The starting design was an antibody Fv modelled against the thiamine biosynthesis protein ThiS from an unclassified Saccharospirillum. All structures and binding effects described here were predicted by computation, and none was measured. Residues are numbered sequentially along each chain.

Target: MALFVNGEVVQLDSGTTLAALMNERYGERDNMAVALNRMVVPRADWARTELNQADRLDVFHAVAGG

Starting design: VH: QVQLQESGPGLVKPSETLSLTCTVSGGSISSSSYTWGWIRQPPGKGLEWIGSIYYDGSTYYNPSLKSRVTISVDTSKNQFSLKMNSMTAADTAVYYCARKPSGGDFDIPPAKPEAFDYWGQGTLVTVSS VL: QSALTQPPSVSGAPGQRVAISCTGSSANTGGKGYFHWYQQLPRTAPKLLIYGDEERPSGVPDRFSGSQSGTSASLVITGLQPEDEADYFCQSVDFSLAALVFGTGTKVTVL

Here is the predicted structure of the unmutated complex.
């Protein structure tokens, strides 16, 4: 399947979770925020969030202390 | 005023590696608001997206070219670069660098269009023995 | 590989209206993609003309307009001017190729 990450098209295996995507592309960074189709997804929910074709992910670098 | 300028050799031998650099001026490449892309156009033909890079080093490649393409960024020089291995005559084209708005800025909503808004002038690369 | 299909050429007299189609498939848009348009004058780089299906960047005259319907898009030029003689490319995403794709291009000739 294919979806958007920050406006860029990315190819993924079917059934990839948000957690798997974030780990593969960004590793273990702690200061990241994600919106799926313009709705923020809390980090606690990433492992159970499935991704679909043409989904839109916006990945942000959150600033510590905020 | 953001400007992009391609530089590199105009002639590459078959099977050799193309290496191009895009220098960004009038703005910073270290921006969460943009990705930086390479697009090529064979003479008299259409445009083909090669790949793009975000300032943190994250890359996005056209799967048809991915096996022989590497895009990199040097934020200290305000530059990004293209390497393409195993060049053939079919790779003869004008190579453009370009800027595209990104959705990676937490403080500003993503720009609705992810379109290439600024382009370099292009550099012709000929693959010939 | 599927490119976005455009007519190879269109023509019109000064002041006339021309329309350029860009025909894709569900793989191009998935119902979630946008179409963008670029103008390319002879021997120059492409210039962004329309983004997000219908939006004009600052400096683009309102005689250029874009629209989208399903998997297809259209660029309309009203009040055709001699300086509009150029190649025009649409651009979108192809979800089956996982790539940004450009249309086949349309040469506009001003008679």
């Amino acid at each position: 399947m294919a979806l958007f990450v920050n406006g860029e098209v990315v190819q993924l295996d079917s059934g990839t979770t948000l957690a798997a995507l974030m780990n593969e592309r960004y590793g273990e960074r702690d200061n990241m925020a994600v919106a799926l189709n313009r709705m923020v997804v809390p980090r606690a929910d990433w492992a159970r969030t499935e991704l679909n074709q043409a989904d839109r992910l916006d990945v942000f670098h959150a600033v510590a202390g905020g | 005023q953001v400007q992009l300028q391609e530089s590199g050799p105009g002639l590459v031998k078959p099977s050799e590696t193309l290496s191009l650099t895009c220098t960004v001026s009038g703005g910073s490449i270290s921006s969460s608001s943009y990705t930086w892309g390479w697009i090529r156009q064979p003479p008299g033909k259409g445009l083909e997206w090669i790949g793009s890079i975000y300032y943190d080093g994250s890359t996005y490649y056209n799967p048809s070219l991915k096996s022989r393409v590497t895009i990199s960024v040097d934020t200290s020089k305000n530059q990004f670069s293209l390497k393409m291995n195993s060049m053939t005559a079919a790779d003869t084209a004008v190579y453009y660098c370009a800027r595209k708005p990104s959705g990676g800025d937490f403080d500003i909503p993503p720009a609705k269009p992810e379109a290439f808004d600024y382009w370099g002038q292009g550099t012709l690369v000929t693959v010939s023995s | 590989q599927s490119a976005l299909t455009q007519p190879p050429s269109v023509s019109g007299a000064p002041g006339q209206r021309v329309a350029i189609s860009c025909t894709g498939s569900s793989a191009n848009t998935g119902g979630k993609g946008y179409f963008h348009w670029y103008q390319q004058l002879p021997r120059t780089a492409p210039k962004l003309l329309i983004y997000g299906d219908e939006e004009r960047p600052s400096g683009v005259p309102d005689r250029f307009s874009g629209s989208q319907s399903g998997t297809s898009a259209s660029l309309v030029i009203t009040g055709l001017q001699p300086e509009d003689e150029a190649d025009y490319f649409c651009q979108s995403v192809d979800f089956s190729l996982a790539a940004l794709v450009f249309g086949t291009g349309t040469k506009v000739t001003v008679l």

The Fv sat across the target's N-terminal strands. Heavy-chain T35 and K100 held target E8 by a hydrogen bond and a salt bridge, respectively, while heavy-chain Y60 lay against E8, V10 and R25. Heavy-chain E114 paired with target R56. Light-chain V93 covered target F4 and V9, and light-chain F95 rested on A2, F4, Q53 and A54. Each step was applied to, and compared with, the best design so far.

## Step 1: heavy-chain Y60F

Heavy-chain Y60F left predicted binding about the same and was not retained. Phenylalanine preserved the packing against target E8, V10 and R25 and also reached V5, suggesting that the tyrosine hydroxyl was dispensable.

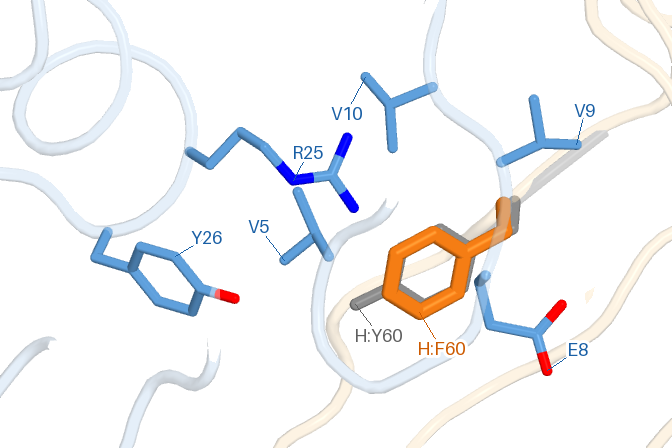
Heavy-chain Y60F, with the old side chain in gray, the new one in orange, and target residues including V5, E8, V10 and R25 in blue. Dashes in these pictures mark polar contacts in a single prediction; the text goes by what most predictions agree on, which may be fewer bonds.

## Step 2: light-chain A98S

Light-chain A98S underperformed in silico and was dropped. Alanine had rested against target Q11, whereas the serine variant could not be placed reliably. A hydroxyl may have been costly to accommodate where a methyl group sufficed.

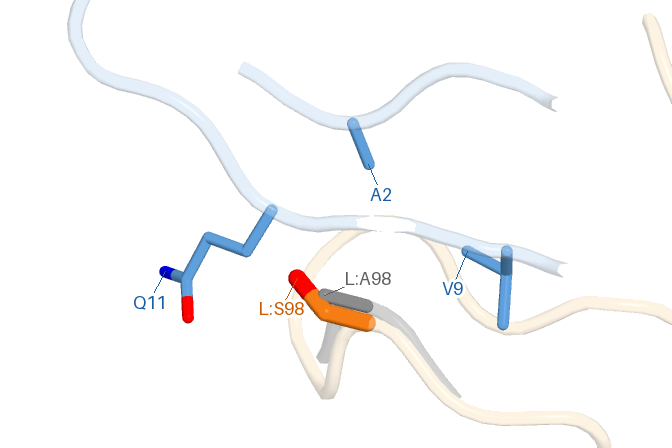
Light-chain A98S beside target A2, V9 and Q11.

## Step 3: heavy-chain T35F

With heavy-chain T35F, the design was predicted to bind more weakly, so threonine stayed. The variant's pose was uncertain, but phenylalanine cannot reproduce the threonine's hydrogen bond to target E8, and its ring probably crowded this polar site.

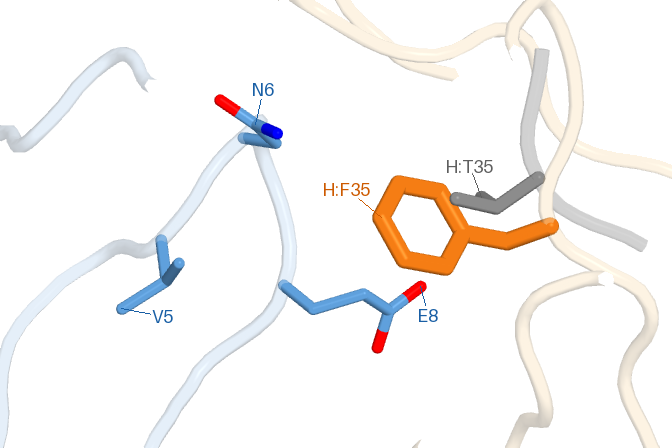
Heavy-chain T35F near target V5, N6 and E8.

## Step 4: heavy-chain Y55Q

Heavy-chain Y55Q was computed to be unfavorable and was set aside. Tyrosine had only grazed target H61, and glutamine made no lasting contact. So small a difference in contacts did not explain the loss.

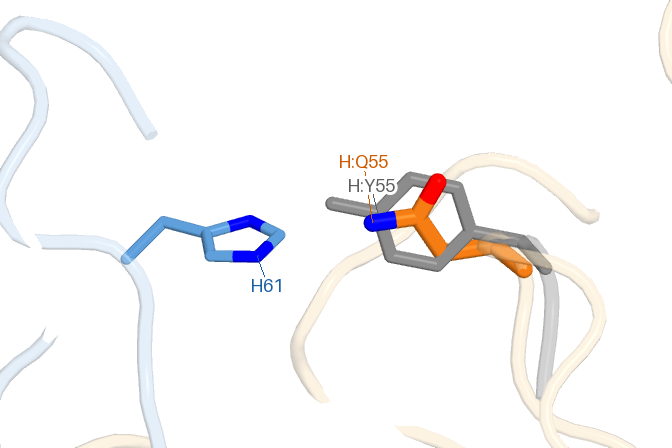
Heavy-chain Y55Q with target H61.

## Step 5: substitutions in both chains

Heavy-chain T35E+S58Y+A111D with light-chain V93T underperformed greatly in silico, gave no reliable pose and was discarded. T35E replaced a hydrogen-bond partner of target E8 with a like charge, and V93T added polarity against target F4 and V9. Either could have hurt, although neither was isolated. Heavy-chain S58 had only brushed target R25 and Y26, as heavy-chain A111 had target R56.

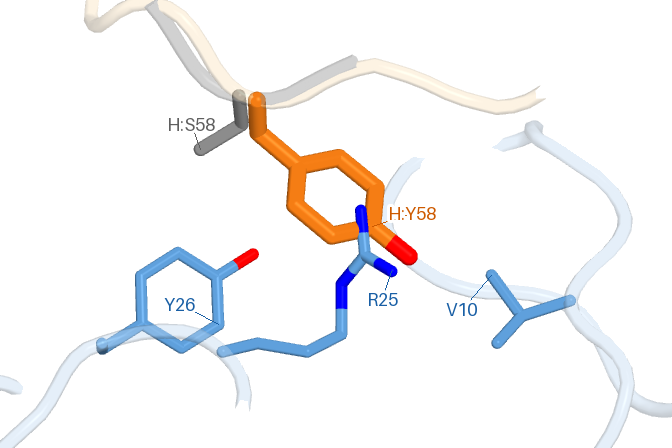
Heavy-chain S58Y near target V10, R25 and Y26, with the variant overlaid on the earlier pose.

## Step 6: heavy-chain Y60E

The heavy-chain Y60E variant was predicted to bind far more weakly and was rejected. Its position on the target was unresolved. The substitution removed the ring lying on target V10 and R25 and would have brought a carboxylate near target E8, a likely source of repulsion.

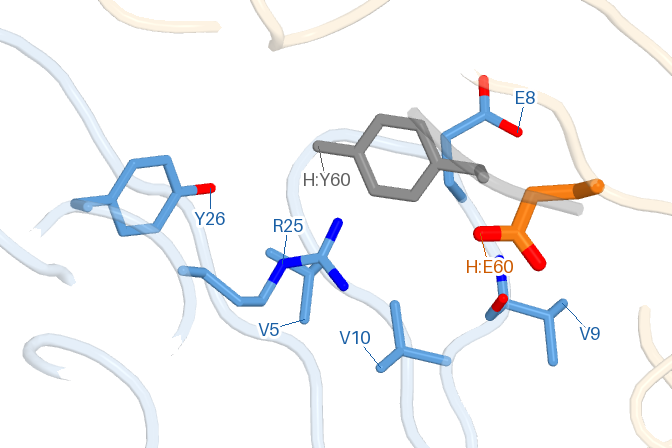
Heavy-chain Y60E among target V5, E8, V10 and R25.

## Step 7: heavy-chain E114D

Heavy-chain E114D was computed to be unfavorable, and glutamate remained. The salt bridge to target R56 and the packing on G7 faded to glancing contacts with F4, G7 and R56. Aspartate carries the same charge but is a methylene shorter, so reach apparently mattered.

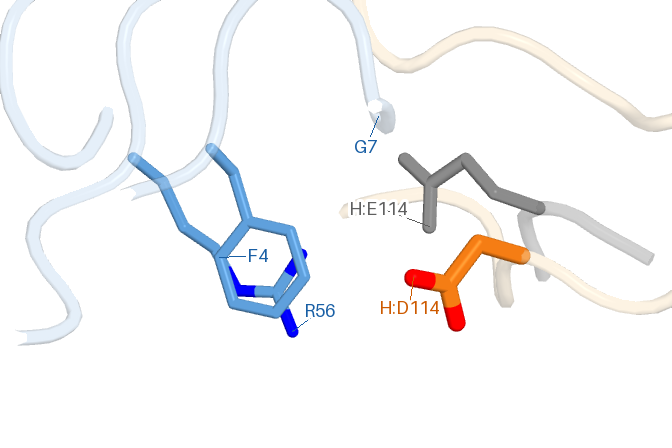
Heavy-chain E114D beside target F4, G7 and R56.

## Step 8: heavy-chain Y60R

Heavy-chain Y60R underperformed by a wide margin in silico and was not kept. Arginine might have complemented target E8, yet no dependable pose emerged. Since phenylalanine was tolerated and neither charged residue was, the patch around target V10 seemed to prefer a neutral aromatic ring.

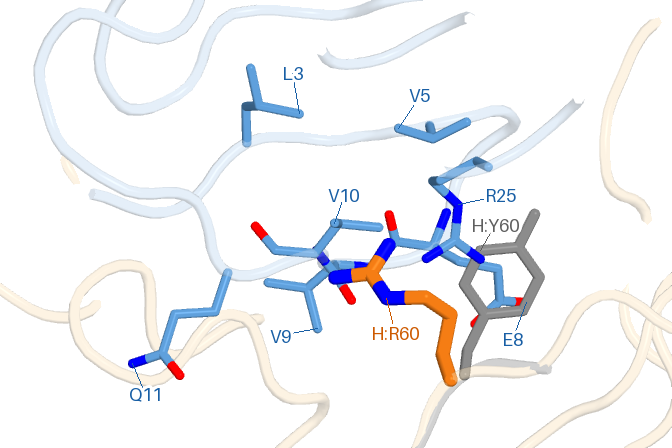
Heavy-chain Y60R near target V5, E8, V10 and R25, with the variant overlaid on the earlier pose.

## Step 9: heavy-chain K100R

Weaker binding was predicted for heavy-chain K100R, which was dropped. Arginine kept both the salt bridge to target E8 and the hydrogen bond to the G7 backbone, and heavy-chain S52 gained a hydrogen bond to E8. The contacts therefore did not account for the preference for lysine.

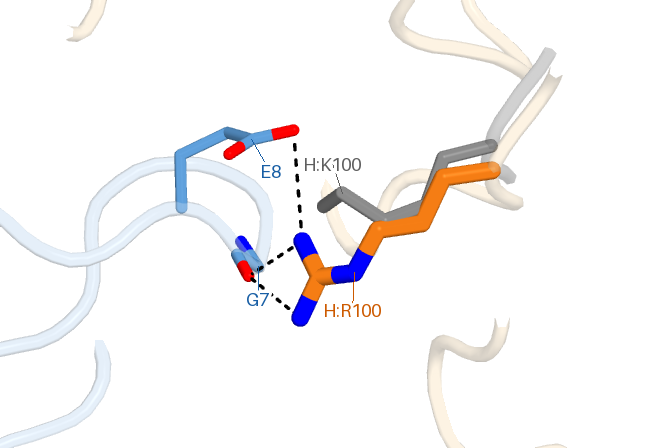
Heavy-chain K100R with target G7 and E8.

## Step 10: heavy-chain S58F

Heavy-chain S58F outperformed the starting design in silico, giving a new best design so far. Where serine had skimmed target R25 and Y26, phenylalanine packed against R25, which also formed a salt bridge with heavy-chain D56. Light-chain Y34 gained a hydrogen bond to target R38. These additions apparently outweighed the loss of R25 contacts with heavy-chain T59 and Y60, and the approach of heavy-chain E114 to the like-charged target D58.

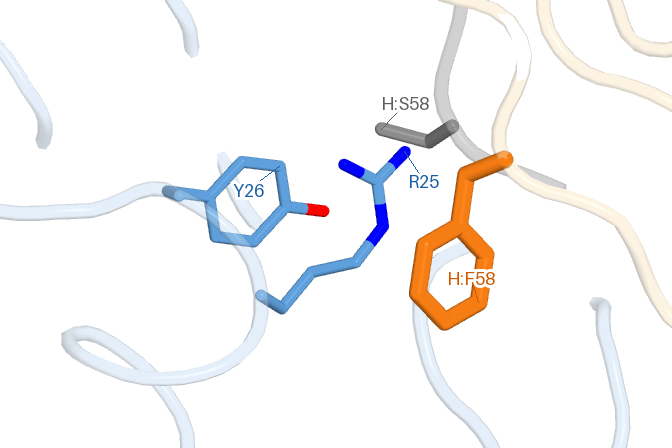
Heavy-chain S58F beside target R25 and Y26.

## Step 11: combined heavy-chain substitutions

Heavy-chain F58S+Y60F+G104L+A111D was predicted to bind more tightly and became the best design so far, returning position 58 to serine. Glycine 104 had scarcely met the target, whereas leucine packed against target N6, D58 and F60. Heavy-chain F60 added target V5 and R25 to its contacts, and heavy-chain D111 found no stable partner.

The pose shifted. Heavy-chain D56 traded target R25 for a hydrogen bond to H61, heavy-chain T59 regained R25, and heavy-chain F106 reached target A35. Heavy-chain E114 no longer sat close to target D58, while light-chain Y34 lost its bond to R38. The new leucine packing was a plausible contributor, but the gain could not be assigned to any one substitution.

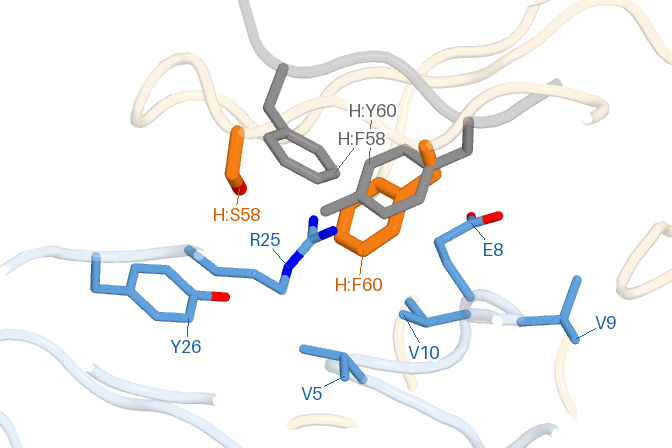
Heavy-chain F58S+Y60F with target V5, E8, V10, R25 and Y26.

## Step 12: light-chain L100W

Light-chain L100W was computed to be strongly favorable and was carried forward. Leucine had packed only against target V9, whereas tryptophan spanned F4, E8 and V9 and hydrogen-bonded to E8. Heavy-chain S52 also engaged E8, and the backbone of heavy-chain P110 bonded to target R38. The indole probably suited this site by offering both a broad nonpolar face and an NH donor.

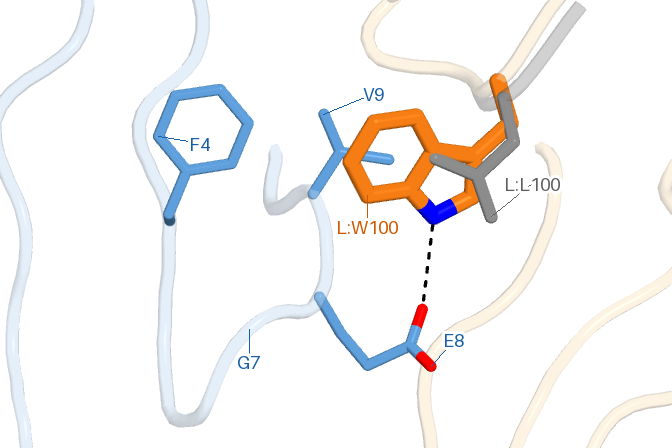
Light-chain L100W among target F4, G7, E8 and V9.

## Step 13: substitutions in both chains

Heavy-chain D56G+G103S+P110E with light-chain A99G was predicted to bind far more weakly and was discarded. This was despite new hydrogen bonds from heavy-chain S103 to target N6, G7 and D58, and a salt bridge from heavy-chain E110 to target R38. In exchange, heavy-chain positions 103 and 110 gave up their backbone bonds to the target arginines, and heavy-chain 56, 52 and 102 released target H61, E8 and G7, respectively. Light-chain position 99 stayed marginal. The losses, perhaps with added flexibility from the new glycines, may have outweighed the gains.

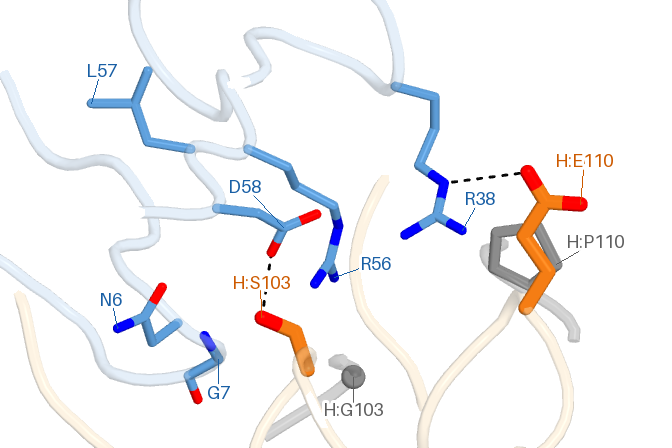
Heavy-chain G103S+P110E near target N6, G7, R38, R56 and D58.

## Step 14: light-chain A98P

Light-chain A98P underperformed severely in silico, so alanine stayed. Proline touched target A2 and V9 as well as Q11, but heavy-chain W49 lost target V9 and heavy-chain F60 lost target V5. Its rigid ring may have distorted the loop and disturbed the neighboring packing.

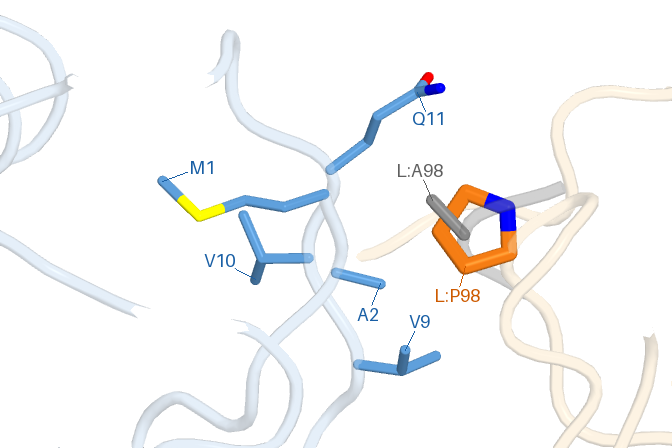
Light-chain A98P beside target A2, V9 and Q11.

## Step 15: substitutions in both chains

Heavy-chain S58D+F60E with light-chain V93M+A98E was computed to be highly unfavorable and was rejected. The variant could not be positioned with confidence. Glutamate at heavy-chain 60 had been very damaging alone in step 6 and might have sufficed here. The longer light-chain side chains could also have upset packing on target F4, V9 and Q11.

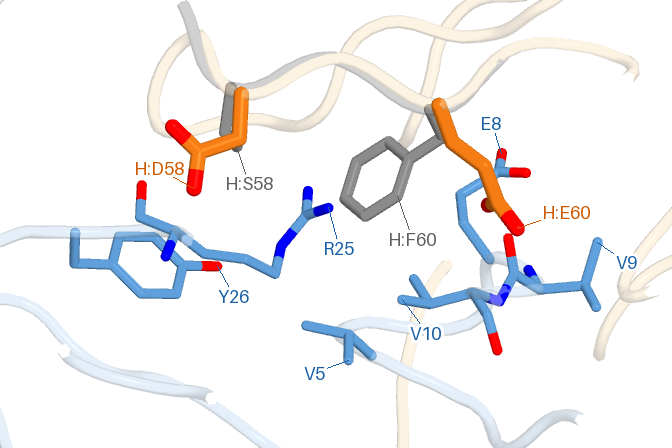
Heavy-chain S58D+F60E near target E8, V10, R25 and Y26, with the variant overlaid on the earlier pose.

## Step 16: heavy-chain L104I

Heavy-chain L104I was roughly neutral in silico and was not adopted. Isoleucine still packed against target N6 and D58 but no longer against target F60, and the backbone bond from heavy-chain P110 to target R38 disappeared. Neither lost contact appeared essential.

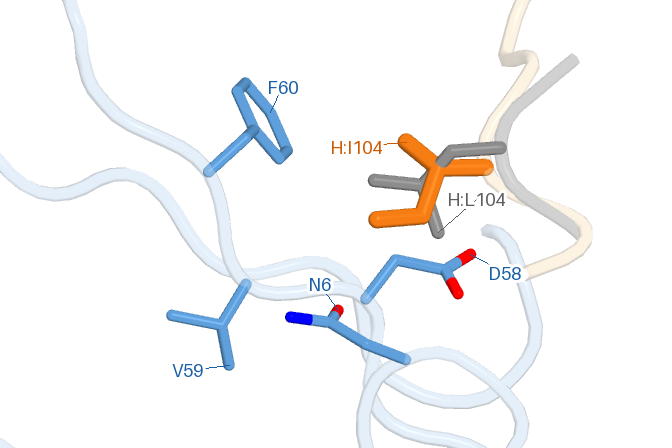
Heavy-chain L104I with target N6, D58, V59 and F60.

## Step 17: substitutions in both chains

Much weaker binding was predicted for heavy-chain Y55S+G103D+E114D with light-chain A99P, which gave no trustworthy pose and was dropped. Heavy-chain G103 had bonded through its backbone to target R38 and R56, an arrangement that may require glycine. E114D had already weakened the R56 contact in step 7. Heavy-chain Y55 and light-chain A99 had been peripheral, and the individual effects could not be separated.

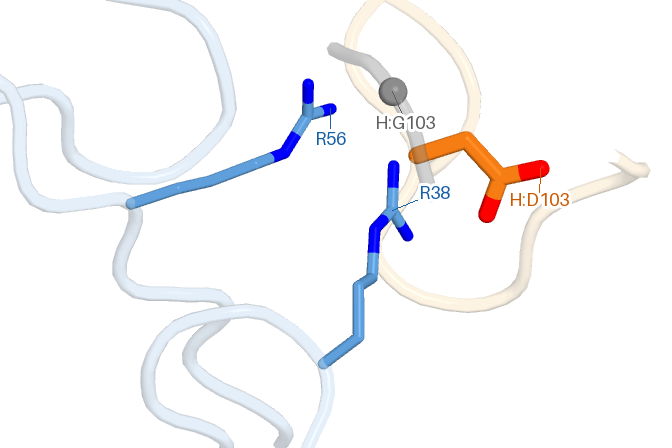
Heavy-chain G103D near target R38 and R56, with the variant overlaid on the earlier pose.

## The final design and the target's preferences

The best design overall came from step 12 and carried heavy-chain Y60F+G104L+A111D with light-chain L100W. It had a confidently modelled interface and was predicted to bind far more tightly than the starting design.

Final design: VH: QVQLQESGPGLVKPSETLSLTCTVSGGSISSSSYTWGWIRQPPGKGLEWIGSIYYDGSTFYNPSLKSRVTISVDTSKNQFSLKMNSMTAADTAVYYCARKPSGLDFDIPPDKPEAFDYWGQGTLVTVSS VL: QSALTQPPSVSGAPGQRVAISCTGSSANTGGKGYFHWYQQLPRTAPKLLIYGDEERPSGVPDRFSGSQSGTSASLVITGLQPEDEADYFCQSVDFSLAAWVFGTGTKVTVL

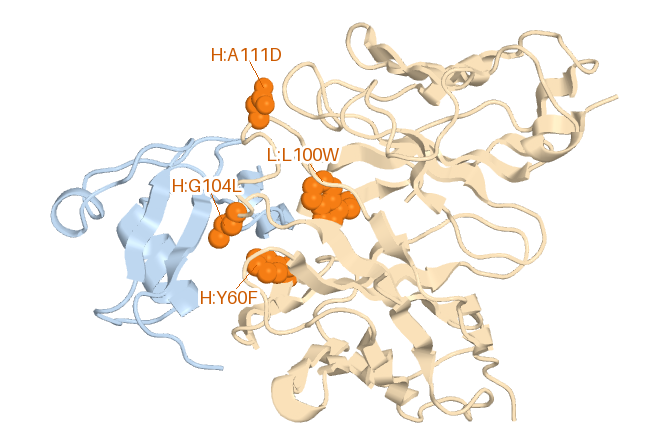
The final complex, with the target in pale blue, the binder in pale orange, and side chains that differ from the start as orange spheres.

The predictions favored a binder that surrounded target E8 with a lysine (heavy-chain K100) and hydrogen-bond donors (heavy-chain T35 and S52, light-chain W100). The adjoining nonpolar strand surface was best covered by tryptophan at light-chain 100, alongside light-chain V93 and F95, and by a neutral aromatic ring at heavy-chain 60. Target R56 was better served by glutamate than by aspartate at heavy-chain 114, while either leucine or isoleucine fitted at heavy-chain 104.

The predictions disfavored charge at heavy-chain 60, a bulky ring at heavy-chain 35, arginine at heavy-chain 100, glutamine at heavy-chain 55, and serine or proline in place of light-chain A98. Keeping glycine at heavy-chain 103 also looked prudent, although it was changed only in combinations. Extra contacts alone did not ensure improvement, and the largest predicted gain came from a side chain that matched both the nonpolar and the polar character of its site.